# Fitting a nanobody to a helical face of triosephosphate isomerase

The chemical problem at this site is that greasy and polar groups sit side by side. On this helical surface of a bacterial triosephosphate isomerase, aromatic rings and aliphatic side chains lie among aspartates, lysines and amides. A binder has to cover the former without leaving the latter cut off from both water and a hydrogen-bonding partner.

Target sequence: MKPILIANWKMKLGLKESLDLTEKIKKGLIKKESKIHDRFIGVQDRWTKKLDVVLCPPFTALSDVRKKIANTGISLGAQDVFWEEKGAYTGEISAMQLKEVGVKYVIIGHSERRQNLNETDEMIHKKMRLALEAGLIPVLCIGETYEERKDGQKDYVIARELIKALQGIKVNDRQKIIISYEPVWVIGTGQAVESDEAELSAKFIKNSLLDLFSKEFIDNNAAIVYGGSVSSRDAKNFFDQPAIDGALVGAASLDAKEFLAIINKILDL

Starting nanobody (VHH): QLQLVESGGGLVQAGGSMRLSCAASRNVHLPLAGWHRQAPGKQRELVAKIVGLLKEYADSVKGRFTISRDNTKNTVYLQMNSLKVEDTAVYYCAALVLSNGRQYWGQGTQVTVSS

The two are predicted to dock like this:
């Protein structure tokens, strides 16, 4: 899998702010293309060949952000999806509504939803199934709490969350799944796990997937990303790890300079 | 209803070997399984675990213990070599069951290493 960087903007930006941030990121990526000197090196040196970039704005900004990133190589993601195709579900957003506005990726099971909105493993499973059936790429968030880690339960929690989310789901070679490892105890704190520990967790997740999917699917169609704190100072440490395919970035993605600095570090790989 | 049953414990001389077995009472798939131990007065600690192709060990047992499994027998093994007195503990098997995602524990088997 090509490295991937996913910006989760959460509920932080209004519409104007979302569009302004999108424009700054877009301009920064265009500048990198210009520096590749396509007259001498060719178009194969574009950043799109080395990195996938996904922006996940709030629902209210999806359509307008889509318009700004059209033909840039930047992909659009949603922060959530509902598990029914349509119906009397006031306030929810369906996978087909997301596809209509150009969404390719969807974050499912983020710890903030598990903790604050009572999102259960059963709800997450239904969302995973529907997202895959609709042709979206789900970004499944998993991770242990501090107490679960302290009690030596991390591995059982991670394996259980994967089983609960994915058991019985059939996949084919056109579908992709991203697993975001986000230890709940570091989210929103500015703290990061050591990149070596994140690598061990990614290896564990990859091996846990062998009980659910073929090795061929895991190697070609599954990616594992780090979902804790990432900055331009440590992004390379995570991306250099063999089992880590990218990052799901929160706070650092809300600052165009910092997000572009992360991208600069990754592209120097 | 599902039970994990440990066997193979007992008394052994230091430097000796012992093999523990953990069998599920039904034909189930155990995607994650491990061995834990609790010495008198100590907290329970992970000794070894197996998931997919990955095997991991506590530092205190690396090179001496080997975890393995036989999926046809629904059994997880712990081969313990070069045993030390400090390996004396009650050894517990724990595993997840694929069909329901639930964690199960065995009742434990005593291992006593004499000098």
């Amino acid at each position: 899998m090509k490295p991937i960087l996913i910006a989760n903007w959460k509920m932080k930006l209004g519409l104007k702010e979302s569009l302004d941030l999108t424009e700054k990121i877009k301009k920064g990526l265009i500048k990198k293309e210009s520096k590749i000197h396509d007259r001498f090196i060719g178009v194969q040196d574009r950043w799109t060949k080395k990195l996938d970039v996904v922006l996940c704005p709030p629902f209210t900004a999806l359509s307008d952000v889509r318009k700004k990133i059209a033909n840039t190589g930047i992909s659009l993601g949603a922060q959530d999806v509902f598990w029914e195709e349509k119906g009397a579900y006031t306030g929810e957003i369906s996978a087909m509504q997301l596809k209509e506005v150009g969404v390719k990726y969807v974050i499912i099971g983020h710890s903030e939803r598990r903790q604050n909105l009572n999102e259960t493993d059963e709800m997450i499973h239904k969302k995973m199934r529907l997202a895959l059936e609709a042709g979206l790429i789900p970004v499944l968030c998993i991770g242990e709490t501090y107490e679960e880690r302290k009690d030596g339960q991390k591995d059982y929690v991670i394996a259980r969350e994967l089983i609960k989310a994915l058991q019985g789901i059939k996949v084919n070679d056109r579908q992709k799944i991203i697993i975001s490892y986000e230890p709940v105890w570091v989210i929103g704190t500015g703290q990061a796990v050591e990149s070596d520990e994140a690598e061990l967790s990614a290896k564990f997740i990859k091996n846990s997937l062998l009980d659910l999917f073929s090795k061929e699917f895991i190697d070609n169609n599954a990616a594992i990303v780090y979902g804790g704190s990432v900055s331009s100072r440590d992004a390379k440490n995570f991306f250099d790890q063999p089992a880590i395919d990218g990052a799901l970035v929160g706070a650092a993605s809300l600052d165009a300079k910092e997000f572009l600095a992360i991208i600069n570090k990754i592209l120097d790989l | 209803q599902l039970q994990l049953v440990e066997s193979g414990g007992g008394l052994v001389q230091a430097g000796g070997s012992m093999r523990l077995s953990c069998a599920a009472s039904r034909n189930v798939h155990l995607p994650l399984a491990g061995w834990h131990r609790q010495a008198p007065g100590k907290q329970r600690e992970l000794v070894a675990k197996i998931v997919g192709l990955l095997k991991e060990y506590a530092d205190s047992v690396k090179g001496r213990f080997t975890i393995s499994r036989d999926n046809t027998k629904n059994t997880v093994y712990l081969q313990m070599n070069s045993l030390k007195v400090e390996d004396t503990a009650v050894y517990y098997c724990a595993a997840l069951v694929l069909s329901n995602g639930r964690q199960y524990w065995g009742q434990g088997t005593q291992v006593t290493v004499s000098s």

All structures and outcomes here come from computed predictions, and no affinity has been measured. Numbering runs sequentially along each chain and follows no antibody scheme. Every residue mentioned with a number above 150 belongs to the target, and the rest belong to the binder. Each mutant is compared with the baseline, meaning the best design so far.

## The CDR2 and CDR3 loops

The first mutant, p.Gly52Ser, changes a CDR2 glycine that only grazes the target's Asn207, Leu210 and Asp211. With serine there, the binder ends up binding worse in the prediction. Ser52 adds no real contact. Although binder Gly34 and Ala94 now reach target Tyr156, His29 and Leu53 lose their packing, and Leu54 loses its backbone hydrogen bond to Asn207. The loop probably depends on glycine's small size or backbone freedom.

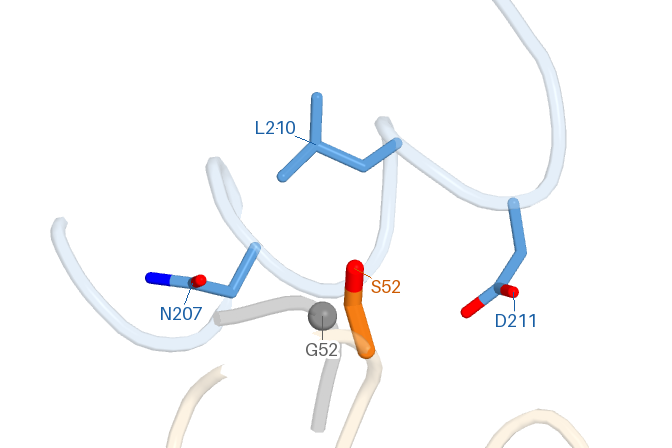
The site of p.Gly52Ser, with the old residue in gray, the new side chain in orange, and target Asn207, Leu210 and Asp211 in blue. Only one of the repeated predictions is pictured each time, with dashes for its possible hydrogen bonds; the discussion ignores those that don't recur across predictions.

In CDR3, p.Gly101Tyr replaces a glycine that lies just within reach of target Arg160 and Ile163. Once it is introduced, the nanobody is predicted to become neither a tighter nor a weaker binder, so it is not kept. The tyrosine lies against Arg160, Ile163, Lys164 and Gln167 and hydrogen-bonds to Gln167. The cost of fixing a large ring among flexible polar side chains may cancel what those contacts offer.

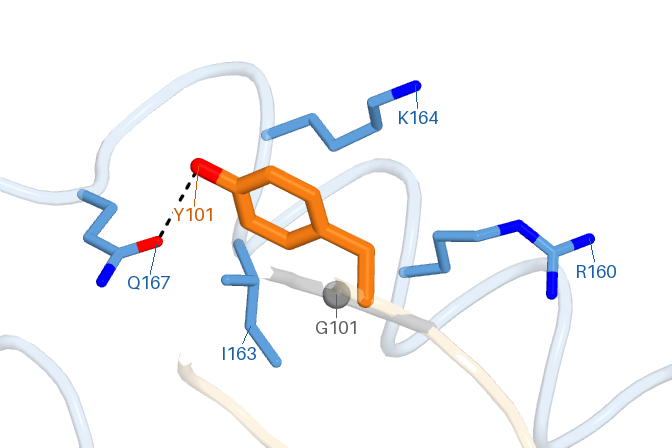
The p.Gly101Tyr mutation beside target Arg160, Ile163, Lys164 and Gln167.

Back in CDR2, p.Val51Thr alters a valine nestled against target Phe204, Asn207 and Ser208. This variant is modelled as a worse binder than the baseline. Threonine keeps Phe204 and makes a backbone hydrogen bond to Asn207, but the rest of the valine's packing goes, as does the backbone bond from binder Leu54. The two side chains have nearly the same shape, which suggests that this spot prefers a methyl to a hydroxyl.

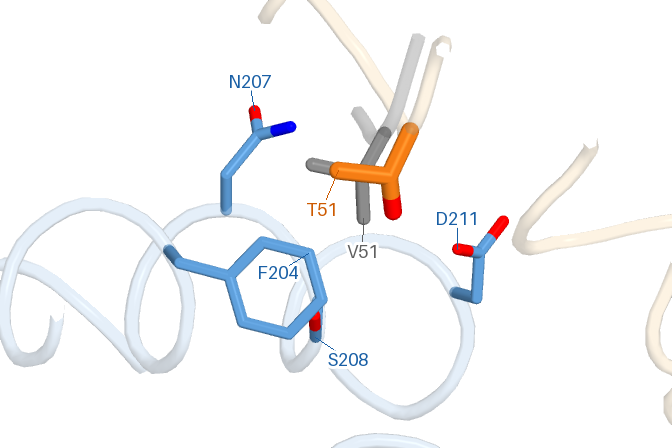
The p.Val51Thr mutation with target Phe204, Asn207, Ser208 and Asp211.

The mutation p.Leu98Val shortens a CDR3 leucine that rests on target Ile163 and Gln167. As for its predicted effect, the binder ends up binding far worse. No reliable bound arrangement emerges, so there are no new contacts to read. Valine may fall short of Ile163, or its branching next to the backbone may distort the loop.

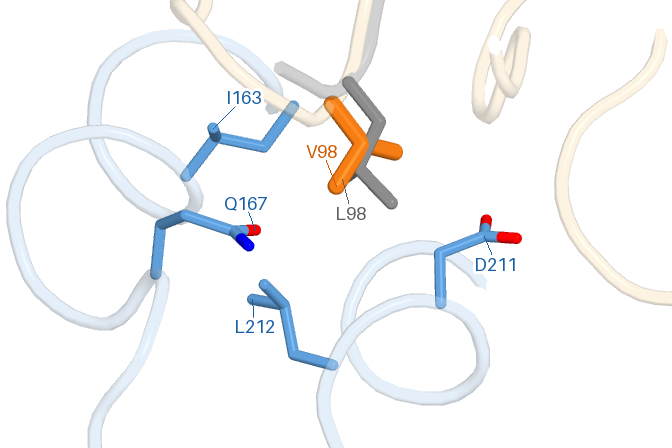
The p.Leu98Val mutation with target Ile163, Gln167, Asp211 and Leu212.

With p.Leu53Ile, an isomer replaces the CDR2 leucine that leans on target Leu210 and forms a backbone hydrogen bond with Asn207. Once isoleucine is in, the nanobody is expected to become a weaker binder. Its placement on the target is uncertain, so any explanation is tentative, but moving the branch to the beta carbon could crowd the turn.

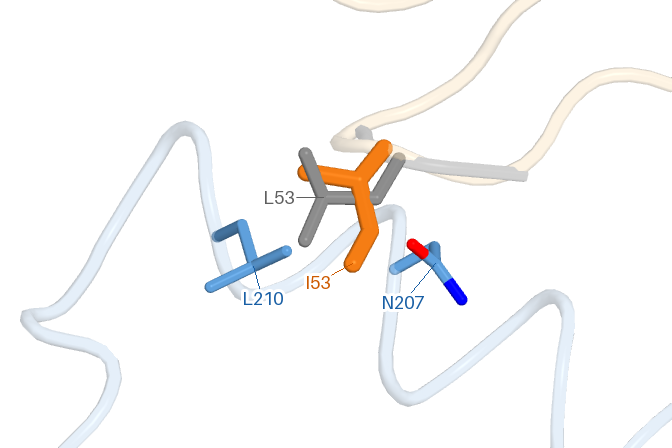
The p.Leu53Ile mutation near target Asn207 and Leu210.

Next door, p.Leu54Gln changes a leucine that lies against target Phe204 and Asn207 and also makes a backbone hydrogen bond to Asn207. Against this target, the variant is computed to be a far worse binder than the baseline. The model settles on no trustworthy complex. A polar amide is presumably a poor substitute for hydrocarbon over the Phe204 ring.

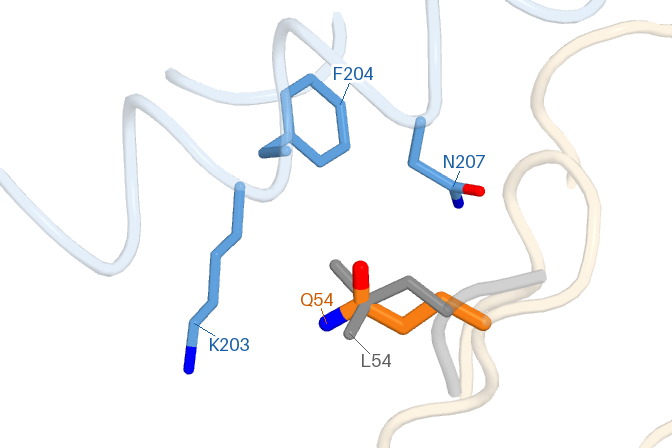
The p.Leu54Gln mutation with target Lys203, Phe204 and Asn207.

## Beside target Tyr156 and Asp211

The baseline is still the starting design when p.Gln103Leu replaces a CDR3 glutamine that sits against target Tyr156. The binder ends up with predicted binding about as good as before, and glutamine stays. Leucine meets the same tyrosine, so this contact seems to need some side-chain bulk without much preference for polarity.

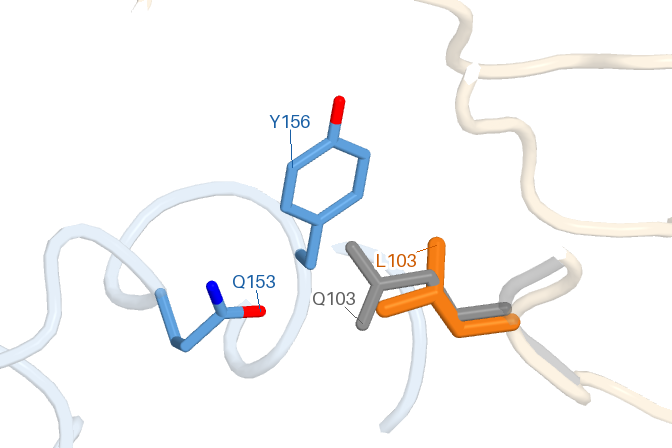
The p.Gln103Leu mutation beside target Gln153 and Tyr156.

In CDR1, p.His29Asp swaps out a histidine that both touches and hydrogen-bonds to target Asp211. Once it is made, modelled binding becomes neither tighter nor weaker, and histidine is retained. Asp29 has no lasting contact with the target. The histidine's hydrogen bond is apparently worth little, perhaps because water can replace it.

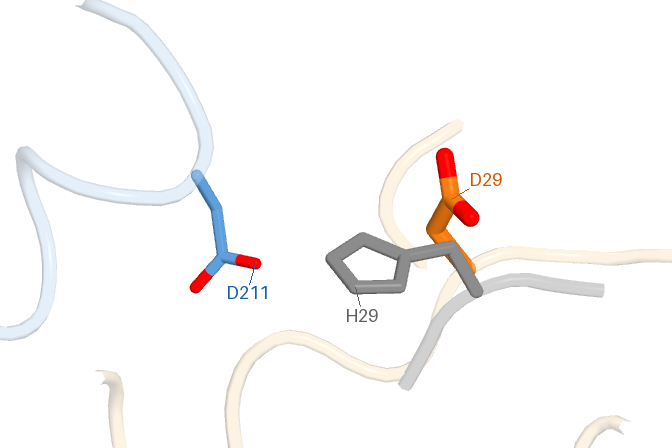
The p.His29Asp mutation and target Asp211.

## Along the helices bearing Phe204 and Ile163

The mutation p.Leu54Thr returns to the CDR2 leucine that covers target Phe204 and bonds to Asn207 through the backbone. This variant is predicted to be a much worse binder than the baseline. It cannot be placed on the target with confidence. Threonine is shorter and more polar than leucine, so lost hydrophobic cover is again the likely cause.

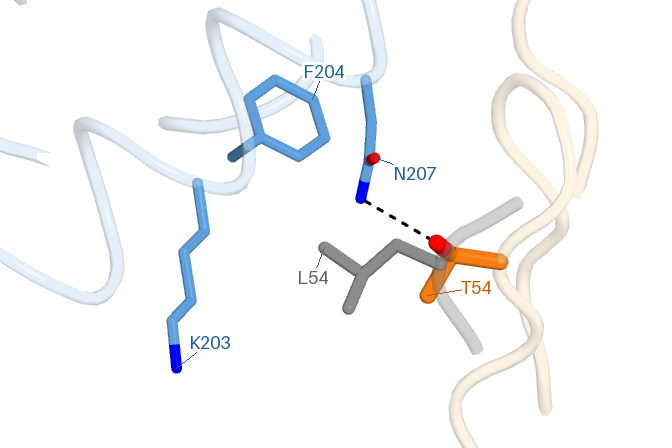
The p.Leu54Thr mutation with target Lys203, Phe204 and Asn207.

In p.Gly101Ala, a methyl group is added to the CDR3 glycine that skims target Arg160 and Ile163. Here the binder ends up binding better in the model, and this mutant becomes the baseline. Ala101 fits against Ile163 and Lys164, and binder Glu56 no longer sits close to the like-charged target Asp155. Tyrosine relieves that pairing too, without a gain, so the likelier explanation is that a methyl adds packing at little cost and perhaps steadies the loop.

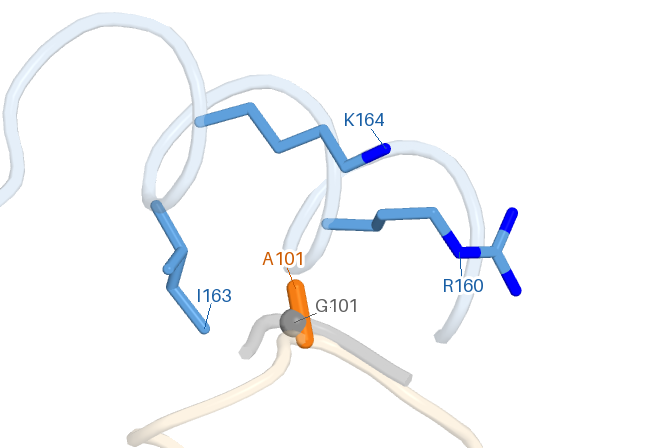
The p.Gly101Ala mutation beside target Arg160, Ile163 and Lys164.

On that background, p.Leu53Glu puts a charge on the CDR2 residue that contacts target Leu210 and shares a backbone hydrogen bond with Asn207. Once it is introduced, the nanobody becomes a tighter binder by prediction, so Glu53 joins Ala101 in the baseline. Both interactions persist, while binder Leu32 and Ala94 lose contacts with target Tyr156, so the contacts do not explain the gain. Possibly glutamate, which lacks isoleucine's beta branch, lays its methylenes on Leu210 and turns its charge toward water.

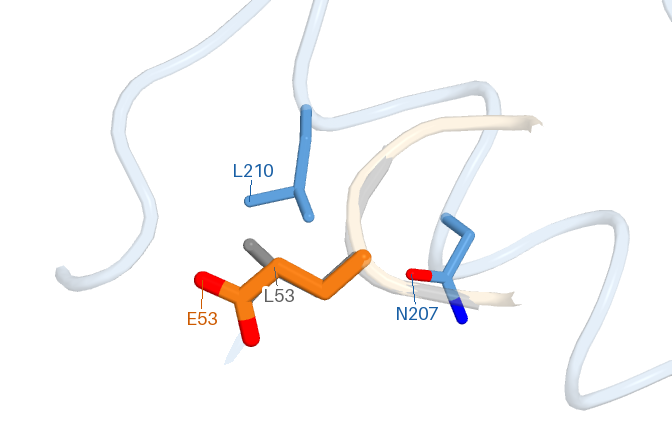
The p.Leu53Glu mutation near target Asn207 and Leu210.

The mutation p.Gly52Leu revisits the CDR2 glycine that brushes target Asn207, Leu210 and Asp211. Toward the target, this variant is expected to be a far worse binder than the baseline. No dependable complex is found. Taken with the serine result, this suggests that there is little room for a side chain, or that the turn needs a conformation that only glycine adopts easily.

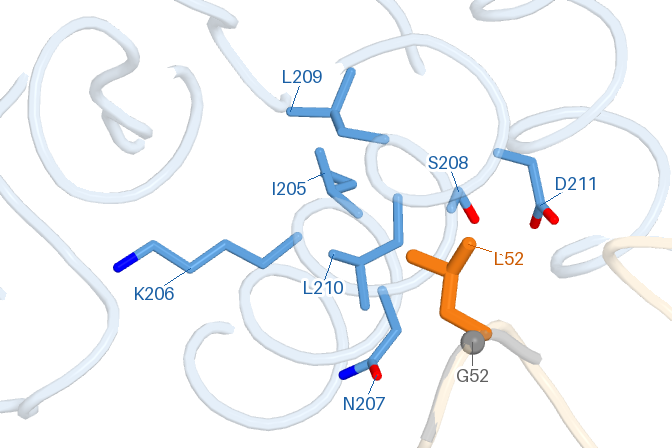
The p.Gly52Leu variant laid onto the earlier design's pose, with target residues Ile205 through Asp211.

In CDR3, p.Ser99Glu changes a serine in only glancing contact with target Gln167. As for this mutation, computed binding ends up about where it was, and serine stays. Glutamate hardly engages Gln167 either. Elsewhere, binder Leu32 regains target Tyr156 and binder His29 lets go of Asp211. Position 99 probably faces mostly solvent.

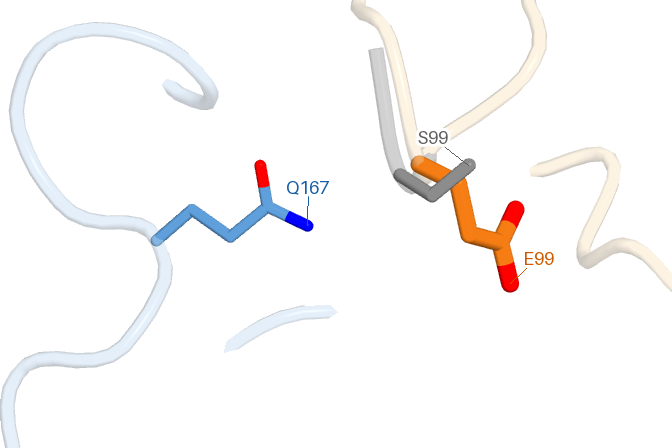
The p.Ser99Glu mutation and target Gln167.

With p.Leu54Asn, an amide of similar shape replaces the CDR2 leucine lying on target Phe204 and Asn207. Once it is in place, the nanobody is predicted to become a far weaker binder. Asn54 leaves Phe204 and scarcely reaches Asn207. Binder Val51 also loses Ser208, and Glu53 loses its backbone bond to Asn207. As with glutamine and threonine, the inference is that leucine's hydrophobic contact holds this stretch of CDR2 on the helix.

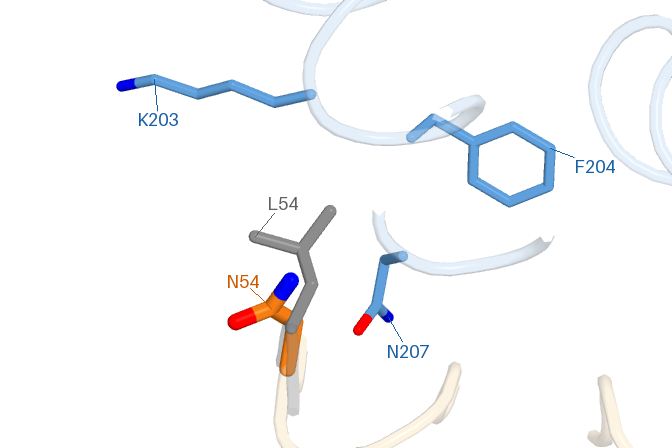
The p.Leu54Asn mutation with target Lys203, Phe204 and Asn207.

## Around target Ser208

In CDR1, p.Pro31Phe replaces a proline whose only partner is target Asp211. The variant is modelled as a better binder than the baseline and is carried forward. The phenylalanine keeps Asp211 and extends to Ala159, Ile163, Ser208 and Leu212, spanning both helices. Binder framework residue Arg69 gains a salt bridge to Asp211, although Glu56 is again near Asp155. The ring most likely fills a largely hydrophobic groove that proline leaves open.

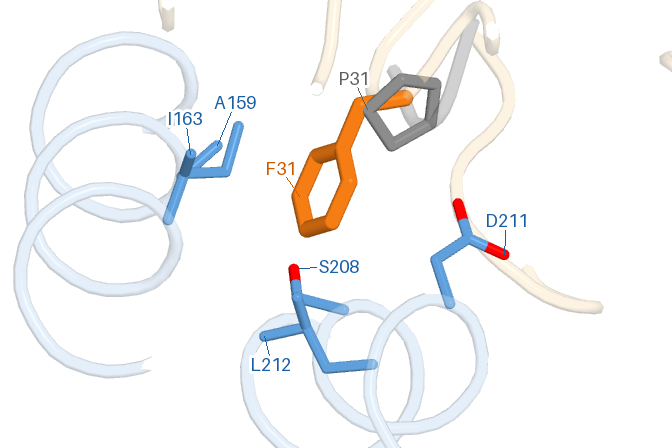
The p.Pro31Phe mutation among target Ala159, Ile163, Ser208, Asp211 and Leu212.

The mutation p.Val51Gln lengthens the CDR2 side chain seated on target Phe204, Asn207 and Ser208. With it, the binder ends up binding far worse in the prediction. Glutamine still touches Phe204 and Ser208 and adds hydrogen bonds to Asn207 and Ser208. However, binder Phe31 loses Leu212 and Glu53 loses its backbone bond to Asn207. The new bonds probably cannot repay the cost of stripping water from an amide and shifting its neighbours.

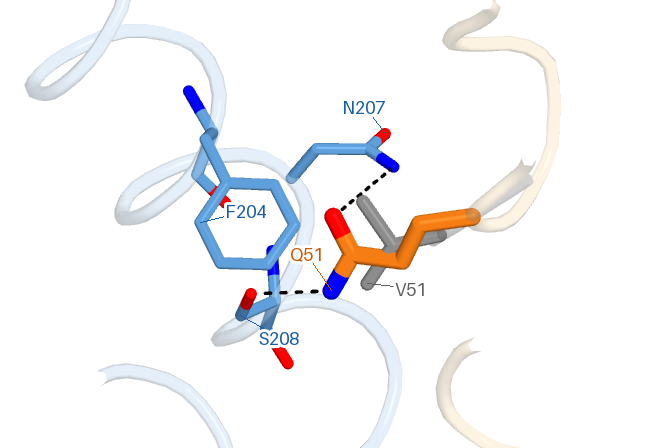
The p.Val51Gln mutation with target Phe204, Asn207 and Ser208.

In p.Val51Pro, a ring replaces that same valine against target Phe204, Asn207 and Ser208. Once proline is introduced, the nanobody is computed to become a much weaker binder. Pro51 retains only Phe204, binder Leu54 comes off that ring, and both Glu53 and Leu54 lose their backbone bonds to Asn207. Being nonpolar seems insufficient here, most likely because proline's constrained backbone reshapes the loop.

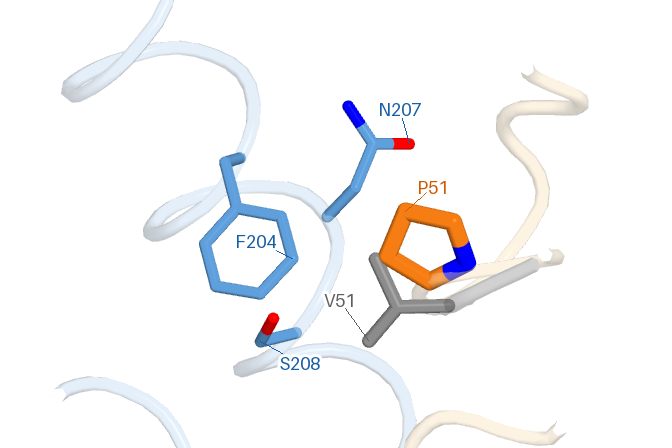
The p.Val51Pro mutation with target Phe204, Asn207 and Ser208.

## The interface as a whole

The best design is p.Pro31Phe/p.Leu53Glu/p.Gly101Ala. It is predicted to bind far better than the starting nanobody, and its interface is modelled with confidence.

Final sequence: QLQLVESGGGLVQAGGSMRLSCAASRNVHLFLAGWHRQAPGKQRELVAKIVGELKEYADSVKGRFTISRDNTKNTVYLQMNSLKVEDTAVYYCAALVLSNARQYWGQGTQVTVSS

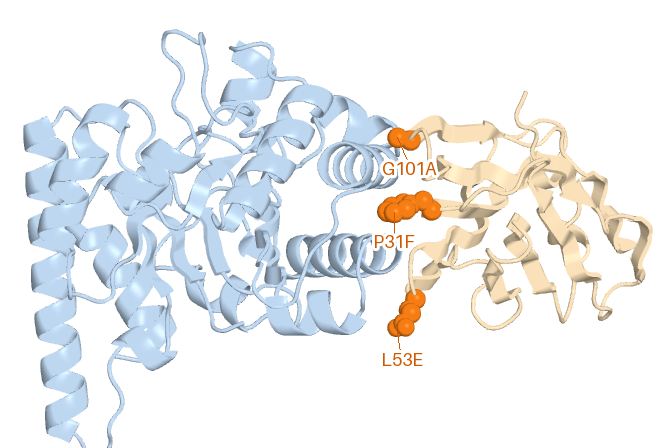
The final complex, with the target in pale blue, the binder in pale orange, and the side chains that differ from the start as orange spheres.

The predictions favor a binder that covers the hydrophobic patches on both helices while preserving the shape of CDR2. Val51 and Leu54 supply nonpolar side chains for target Phe204, Gly52 is best left without a side chain, and positions 53 and 54 make backbone hydrogen bonds with target Asn207. At position 53, glutamate is preferred to leucine, and leucine to isoleucine.

Around target Ile163, the predictions favor an aromatic ring at binder position 31 that also reaches Leu212, the full length of leucine at 98, and a small methyl group at 101. Binder Leu32, Leu96 and the Lys49 salt bridge to target Asp155 also belong to the modelled interface, though no mutant tests them. Positions 29, 99 and 103 each tolerate the one substitution tried.

The changes to avoid, according to the predictions, are polar side chains at 51 or 54, proline at 51, added bulk at 52, and beta-branched replacements at 53 or 98. Extra hydrogen bonds are not expected to help when they come at the expense of hydrophobic packing or the backbone fit of CDR2.